Minibinder design against an Asgard tRNA methyltransferase

The target is tRNA (cytidine(56)-2'-O)-methyltransferase from the Asgard group of archaea. The sequence used may cover only one domain of the enzyme.

Target sequence: MNKLIIIRFGYRLERDFRITTHLALVSRALGADGMIITDINDKKIKNSIEKINSQWGGNFFINMGVKWRTIIRQIKKNGDLLVHLTMYGKKLEDSIINEIQNFQKDVYIFVGAKKVPPEIYKEANYNIAISHQPQSEVGALAIFLDRFFKGQNLYREFEDAKLQIIPSKAGKKVKKLG

Starting sequence of the 77-residue minibinder: SDEEFRDGLRDEAFVRRRFAPFFSDDDLSGLVRFLRSMDFGDLDDFVALYKMFVEPGDPRYQILFQVVVRQFIDYYN

The predicted pose of the binder on its target:
């Protein structure tokens, strides 16, 4: 089974904190294994993402501080797949999803907060557009992940969850599991 | 307009009316709280998310909208 890992490029202190937290929430919920935030360390966002795991379970990891070129070099050296989500890419097709899954390699999904170096377009195995219009990067990642996992993660449960939502028509119900 | 929609996100009655098809009353209260905590830049991002998921009318994307926004509501409560 392949790991699917999000690479967040171009993270800027304070400016990108909320949107990157939203990316992590969505990524974890829809089946990604972790997130790598390139180049910069920020304890605030690391603690924010780790809090998600302590309350809702799972092994979603967060790593920071490694330069983006080092990460790309390691991906290429290992023969893993780099997928760049960009409005300038090709549209996502089911044949592309099936091809990626058949390689049985780790998959890295690259999402930029700011202008992406041209090298990323060249080094990516796939440059994929969810839309060819300026759109929500959170929405684009959510759509990609849902299609990649064929909708199987929308209601998944986590083994070590301390809280679990009890479905309800009329209110919030939370079950403590452990 | 997008700006009118964004401004409406600051108004509880507008939010409850606009998002009632997607969320229970308790979740709507959480959504109002979440949106009230956001600055204009954050609200612009939410408008972009809404346009991407809801405006096309595709039921698959509307389900994703509920799941995604539920993550935000639960995290910020």
């Amino acid at each position: 089974m392949n790991k699917l890992i999000i690479i967040r490029f171009g993270y800027r202190l304070e400016r990108d904190f909320r949107i990157t937290t939203h990316l992590a929430l969505v990524s974890r919920a829809l089946g990604a294994d972790g997130m790598i935030i390139t180049d910069i360390n920020d304890k605030k966002i690391k603690n924010s993402i780790e809090k998600i795991n302590s309350q809702w379970g799972g092994n979603f990891f967060i790593n920071m501080g490694v330069k983006w070129r080092t990460i790309i070099r390691q991906i290429k050296k290992n023969g893993d797949l780099l997928v760049h989500l960009t409005m300038y890419g090709k549209k996502l097709e089911d044949s592309i999803i099936n091809e990626i899954q058949n390689f049985q390699k780790d998959v890295y999904i690259f999402v930029g907060a700011k202008k992406v170096p041209p090298e990323i377009y060249k080094e990516a195995n796939y440059n994929i557009a969810i839309s060819h219009q300026p759109q929500s990067e959170v929405g684009a990642l959510a759509i990609f992940l849902d299609r990649f996992f064929k909708g199987q993660n929308l209601y998944r449960e986590f083994e070590d969850a301390k809280l679990q939502i009890i479905p309800s028509k009329a209110g919030k119900k939370v079950k403590k599991l452990g | 307009s997008d700006e009118e929609f964004r401004d409406g996100l600051r108004d509880e009655a507008f939010v409850r009316r606009r998002f009632a098809p997607f969320f229970s009353d308790d979740d709507l209260s959480g959504l109002v709280r979440f949106l009230r905590s956001m600055d204009f830049g954050d609200l612009d991002d939410f408008v972009a998310l809404y346009k991407m998921f809801v405006e096309p009318g595709d039921p698959r994307y509307q389900i994703l909208f509920q799941v995604v926004v539920r993550q935000f509501i639960d995290y910020y409560n």

The site is mostly helical. It takes in the target's helical stretches from Arg18 to Leu30, Ser48 to Trp56 and Val138 to Asp146, along with nearby loops. The binder meets it mainly with helices 4 and 5.

All structures and binding outcomes here are computed, and none has been measured. Each variant changes the binder and is compared with the baseline, the best design up to that point.

The first variant is p.Leu49Gln + p.Arg60Lys. Leu49, in helix 4, rests against the target's Ser136 and Val138, while Arg60, in helix 5, forms a salt bridge with the target's Asp146. For this variant, we'd expect binding to be far weaker than the baseline's. It cannot be placed reliably on the target. A polar amide may suit the valine poorly, or lysine may pair less well with the aspartate, but the two effects are not separated.

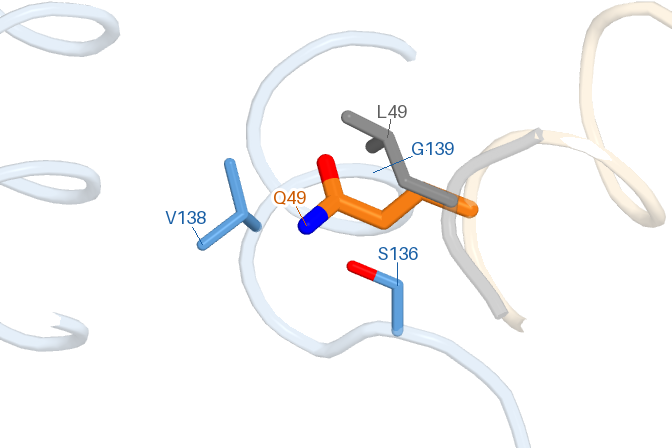
The p.Leu49Gln change overlaid on the baseline pose, with the old side chain gray, the new one orange and target Ser136, Val138 and Gly139 blue. Each close-up shows one of several predicted models, with close polar atoms joined by dashes; the text goes by what most predictions agree on, which may be fewer bonds.

The change p.Leu49Arg replaces only the leucine that meets target Ser136 and Val138. Against the target, this form is predicted to perform far worse than the baseline. No dependable binding mode emerges, plausibly because a long, charged side chain fits badly where a compact hydrophobic one sat.

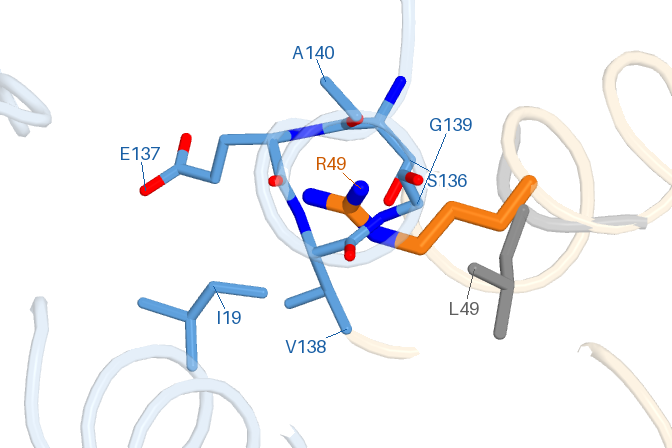
The p.Leu49Arg change overlaid on the baseline pose, near target Ile19 and Ser136 to Ala140.

In helix 5, p.Tyr76Phe removes the hydroxyl from a tyrosine that touches target Arg18 and His22 and hydrogen-bonds to the histidine. In this model, the change appears to leave the binder much worse at binding the target. Phe76 makes no lasting contact, and binder Leu49 and Phe72 lose target Val138 and Leu25, respectively. The hydrogen bond likely holds the ring in place and steadies the surrounding interface.

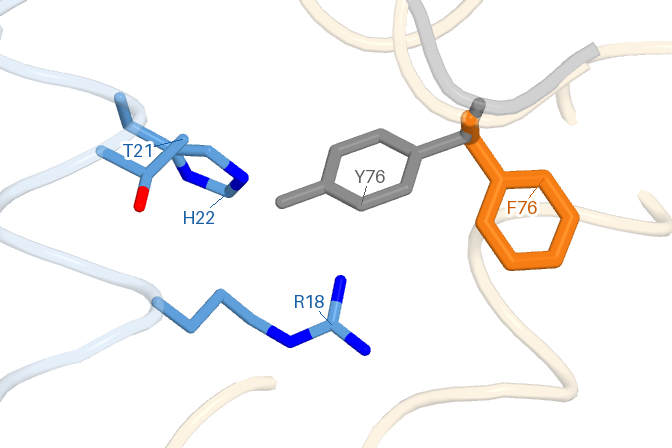
The p.Tyr76Phe change beside target Arg18, Thr21 and His22.

One residue earlier, p.Tyr75Gln replaces a tyrosine that lies against target Thr21, Leu25 and Ile52 and hydrogen-bonds to target Ser48. As modelled, this variant probably binds much less strongly. Its position on the target is uncertain. Glutamine can still form hydrogen bonds, but presumably cannot cover this largely nonpolar patch as a ring does.

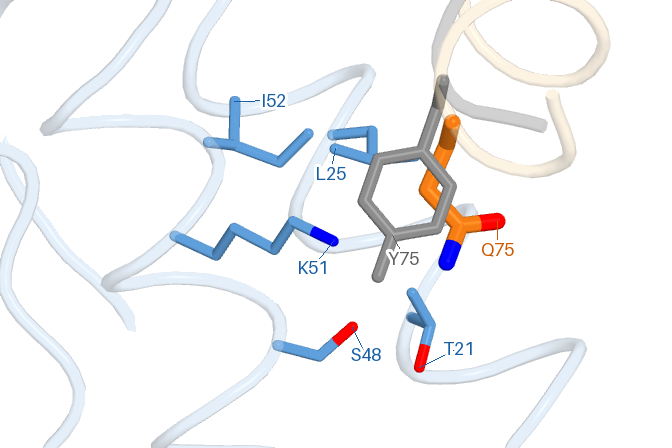
The p.Tyr75Gln change among target Thr21, Leu25, Ser48, Lys51 and Ile52.

The variant p.Phe34Trp + p.Tyr76Phe alters aromatic residues in helices 3 and 5 that both touch target His22. Its predicted affinity class is severely compromised. The model settles on no clear arrangement for the complex. Since p.Tyr76Phe is damaging alone, this pair says little about the tryptophan.

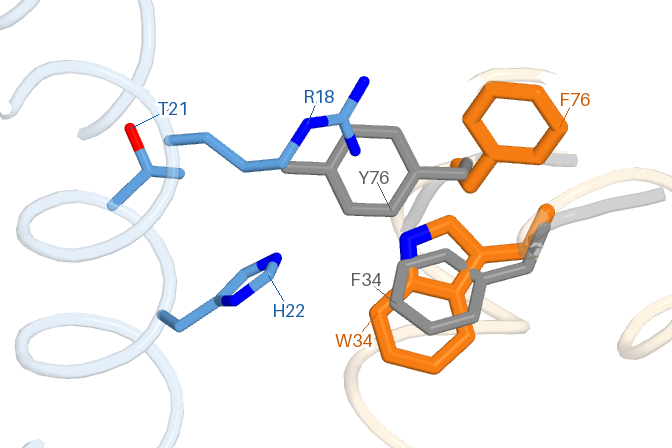
The p.Phe34Trp + p.Tyr76Phe changes with target Arg18, Thr21 and His22.

In helix 3, p.Ser37Asp puts a carboxylate in place of a serine that only grazes target Arg18. We'd expect this variant to bind far more weakly than the baseline. There is no trustworthy pose, so contacts cannot explain the result. A nearby arginine seems to be no guarantee that an added acid will help.

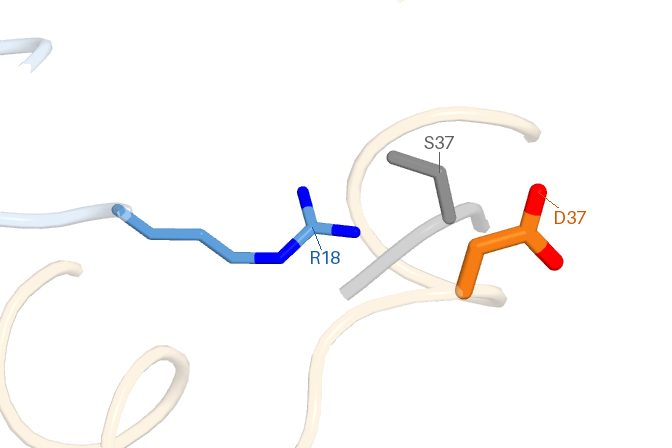
The p.Ser37Asp change near target Arg18.

In helix 4, p.Asp42Glu adds a methylene to an acid that leans on target Arg18 and forms a salt bridge with it. Against the target, this form is predicted to perform better, and it becomes the baseline. Glu42 keeps both interactions, while binder Asp45 loses touch with target Ile19. The longer side chain may reach the arginine with better geometry, though the contacts alone show no gain.

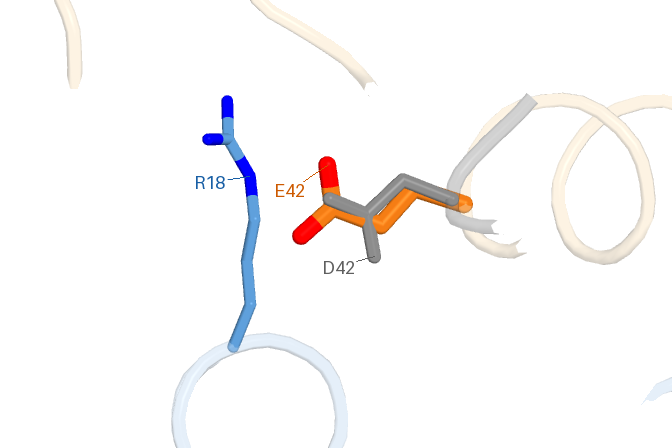
The p.Asp42Glu change beside target Arg18.

With Glu42 carried forward, the next variant is p.Ala48His + p.Phe72Thr. Ala48, in helix 4, sits against target Ser136, and Phe72, in helix 5, covers target His22, Leu25 and Val26. In this model, the pair appears to leave the binder much worse at binding. His48 meets target Gln135 instead, and Thr72 retains only His22. Other contacts rearrange, with binder Phe34, Leu49 and Met52 each losing some packing. Loss of the ring over a hydrophobic surface is a plausible cause, but the bulkier histidine may contribute.

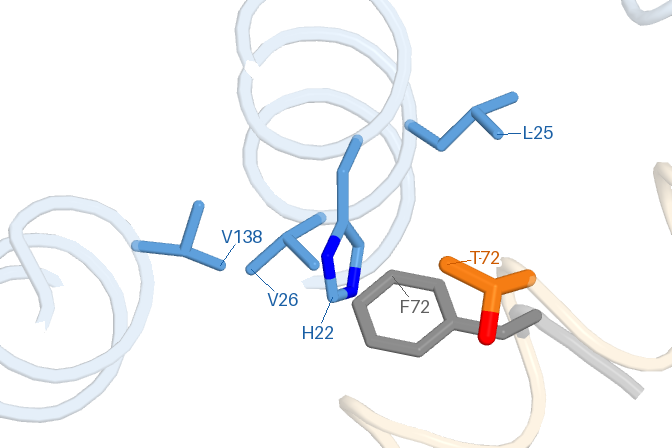
The p.Phe72Thr change with target His22, Leu25, Val26 and Val138.

The variant p.Met52Gly + p.Tyr61Lys changes residues in helices 4 and 5 that both contact target Ile143. Met52 also reaches the target's Ile130, Gln135, Gly139 and Ala140. By prediction, this variant probably binds far less strongly. It has no well-defined place on the target. Both changes may strip hydrophobic cover from Ile143, and glycine may also loosen the helix.

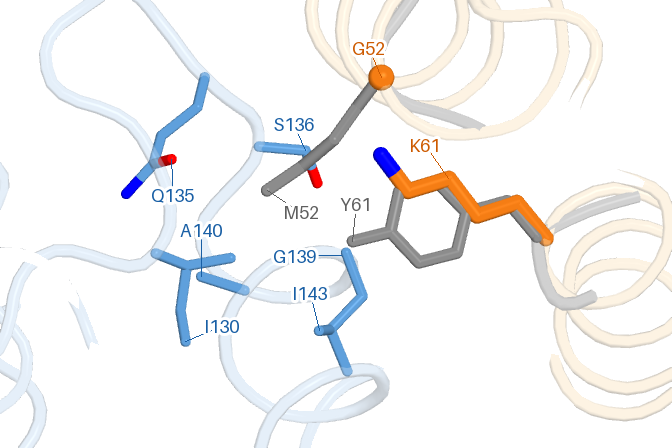
The p.Met52Gly + p.Tyr61Lys changes overlaid on the baseline pose, near target Ile130, Gln135, Gly139, Ala140 and Ile143.

On its own, p.Phe34Trp enlarges the helix 3 ring that rests on target His22. Its computed affinity class is severely compromised. Trp34 hardly reaches the histidine, binder Ser37 loses the hydrogen bond it makes to target Arg18 in this baseline, and binder Leu49 leaves target Val138. The indole seems too large to sit as the phenyl ring does.

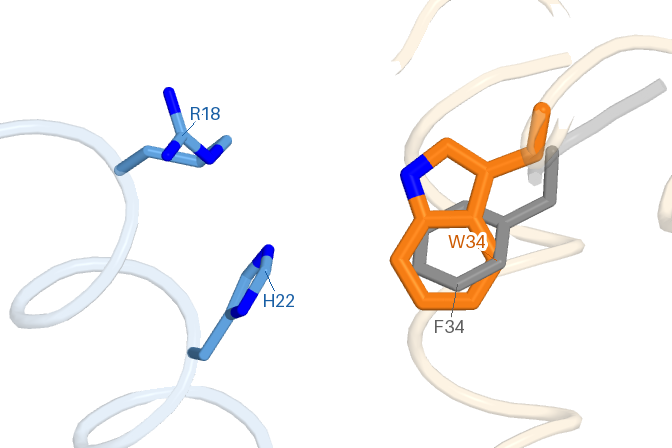
The p.Phe34Trp change beside target Arg18 and His22.

The change p.Leu49Glu puts an acid where leucine meets target Ser136 and Val138. For this variant, we'd expect much weaker binding than the baseline's. Glu49 keeps those neighbours, and some contacts form elsewhere. However, target His22 loses its packing with binder Phe34 and its hydrogen bond with binder Tyr76, and binder Phe72 parts from target Val26. Together with the glutamine and arginine variants, this suggests that position 49 needs a nonpolar side chain.

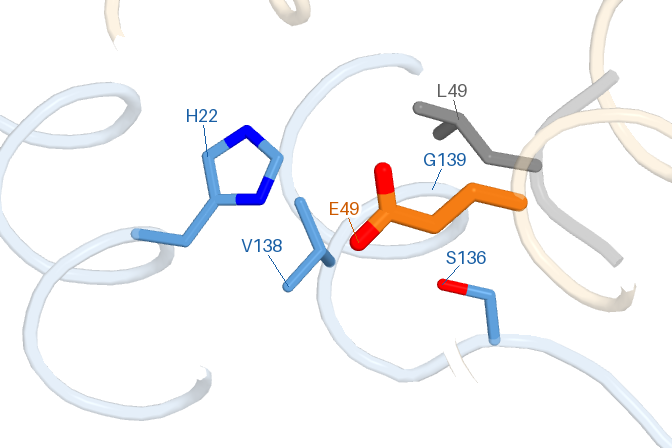
The p.Leu49Glu change with target His22, Ser136, Val138 and Gly139.

In p.Glu42Trp + p.Arg70Val, the acid paired with target Arg18 becomes aromatic, and a helix 5 arginine with no persistent target contact becomes valine. Against the target, this form is predicted to perform far worse than the baseline. Trp42 lies against target Ile19 and His22, hydrogen-bonding to the latter, while Val70 finds no stable partner. Target Arg18 loses both the salt bridge and its hydrogen bond with binder Ser37. Those losses may outweigh the new contacts, though valine's low helix propensity could also matter.

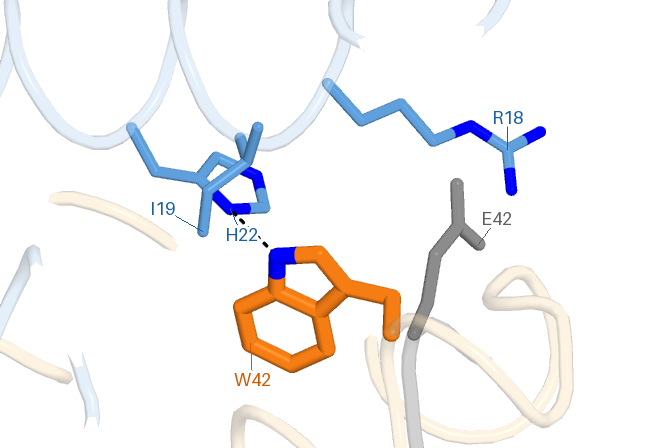
The p.Glu42Trp change near target Arg18, Ile19 and His22.

The variant p.Asp74Glu + p.Tyr75Asp alters neighbours in helix 5. Asp74 touches target Trp56, and Tyr75 spans target Thr21, Leu25, Ser48 and Ile52. In this model, the pair appears to make the binder much poorer at binding. Glu74 stays on Trp56, but Asp75 keeps only Leu25, and the hydrogen bond from binder Tyr76 to target His22 disappears. A short acid on a nonpolar patch is the likelier problem, although it is not tested alone.

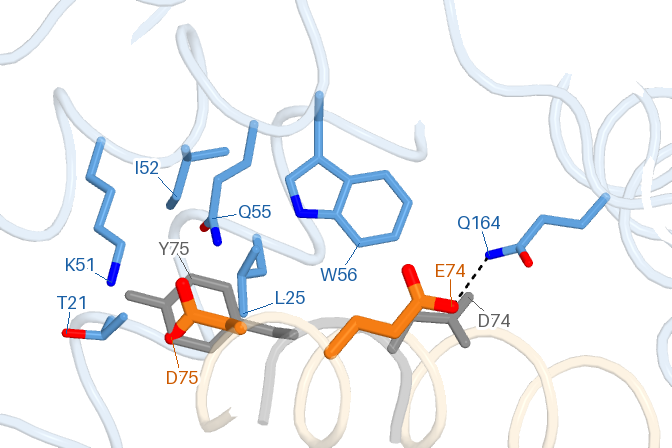
The p.Asp74Glu + p.Tyr75Asp changes with target Thr21, Leu25, Ile52 and Trp56.

The change p.Met52Ala shortens the methionine nestled among target Ile130, Gln135, Gly139, Ala140 and Ile143. As modelled, this variant probably binds much less strongly. No reliable complex is found. Because alanine favors helices, the likely cause is the lost side-chain packing.

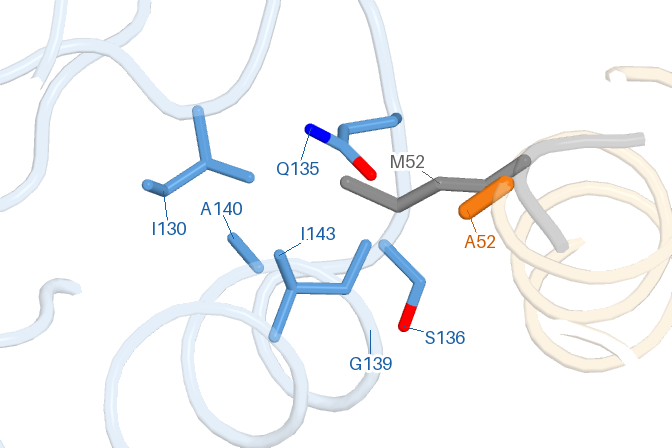
The p.Met52Ala change among target Ile130, Gln135, Gly139, Ala140 and Ile143.

In helix 5, p.Ile63Leu moves the branch point of a side chain that just brushes target Leu154 and Tyr155. Its predicted affinity class is essentially unaltered, and the baseline keeps Ile63. Leu63 does settle against Leu154, but this apparently peripheral contact seems to add little.

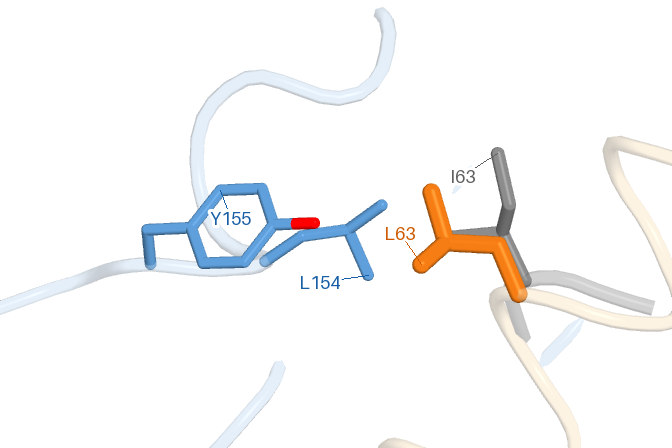
The p.Ile63Leu change beside target Leu154 and Tyr155.

The variant p.Phe53Leu + p.Tyr75Phe shrinks a helix 4 residue lying on target Gly139 and Ile143, and removes the hydroxyl through which Tyr75 bonds to target Ser48. We'd expect its binding to be stronger than the baseline's, and both changes are carried forward. Leu53 retains Ile143. Phe75 keeps target Thr21, Leu25 and Ile52 and adds Lys51, while binder Met52 gains target Ser136. The Ser48 hydrogen bond thus looks dispensable when the ring remains. Either change, or both, could account for the gain.

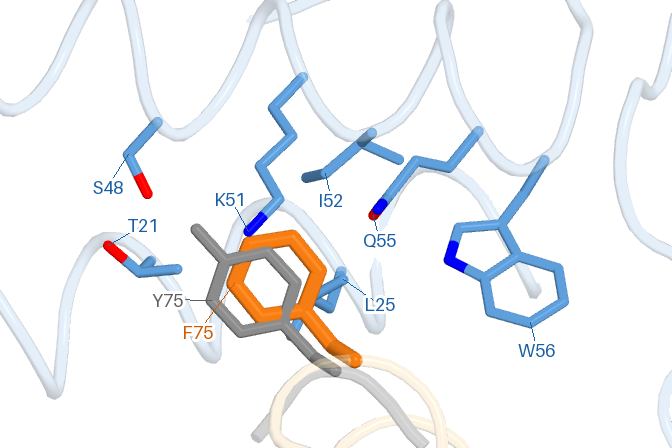
The p.Tyr75Phe change among target Thr21, Leu25, Ser48, Lys51 and Ile52.

In helix 5, p.Val68Ile + p.Asp74Asn enlarges a valine that touches target Val26 and neutralizes the acid beside target Trp56. Against the target, this form is predicted to perform about on a par with the baseline, and neither change is kept. Ile68 adds target Ala142, Asn74 stays on Trp56, and the binder shifts, gaining contacts with target Leu154 and Phe158. The extra contacts bring no evident benefit, and the charge at position 74 seems unnecessary, at least in this pairing.

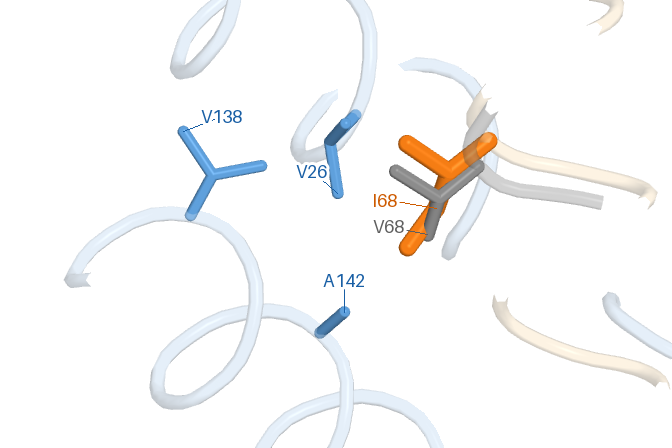
The p.Val68Ile change with target Val26, Val138 and Ala142.

The best design overall is p.Asp42Glu + p.Phe53Leu + p.Tyr75Phe. It is predicted to bind far better than the starting design, and its interface is modelled with confidence.

Final sequence: SDEEFRDGLRDEAFVRRRFAPFFSDDDLSGLVRFLRSMDFGELDDFVALYKMLVEPGDPRYQILFQVVVRQFIDFYN

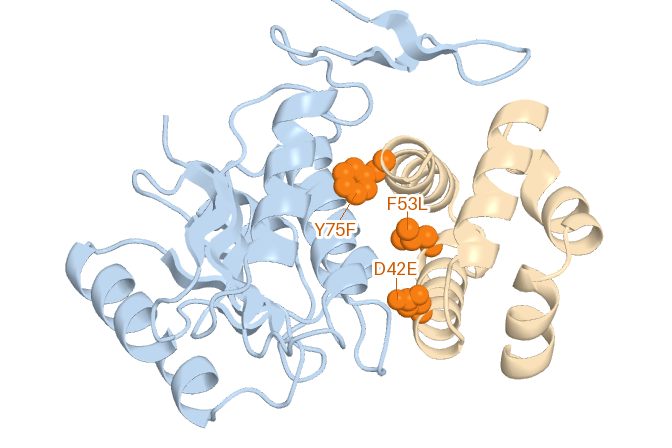
The final complex, with the target pale blue, the binder pale orange and the side chains that differ from the start as orange spheres.

The predictions favor a binder that covers the target's nonpolar patches with well-fitted hydrophobic side chains. In helix 4, that means leucine at 49 against target Val138 and a long side chain such as methionine at 52, reaching target Ile130 and Ile143. In helix 5, it means an aromatic ring at 75 over target Leu25 and Ile52, and probably another at 72. Phenylalanine at 75 together with leucine at 53 is the preferred combination.

Around target Arg18 and His22, the predictions favor glutamate at binder position 42 for the salt bridge, tyrosine at 76 for its hydroxyl, phenylalanine at 34 and serine at 37. Position 63, and positions 68 and 74 together, appear to tolerate conservative changes. The changes to avoid are a charge at 49, a short side chain at 52, a polar replacement for the ring at 75, a larger ring at 34, aspartate at 37 and loss of the hydroxyl at 76.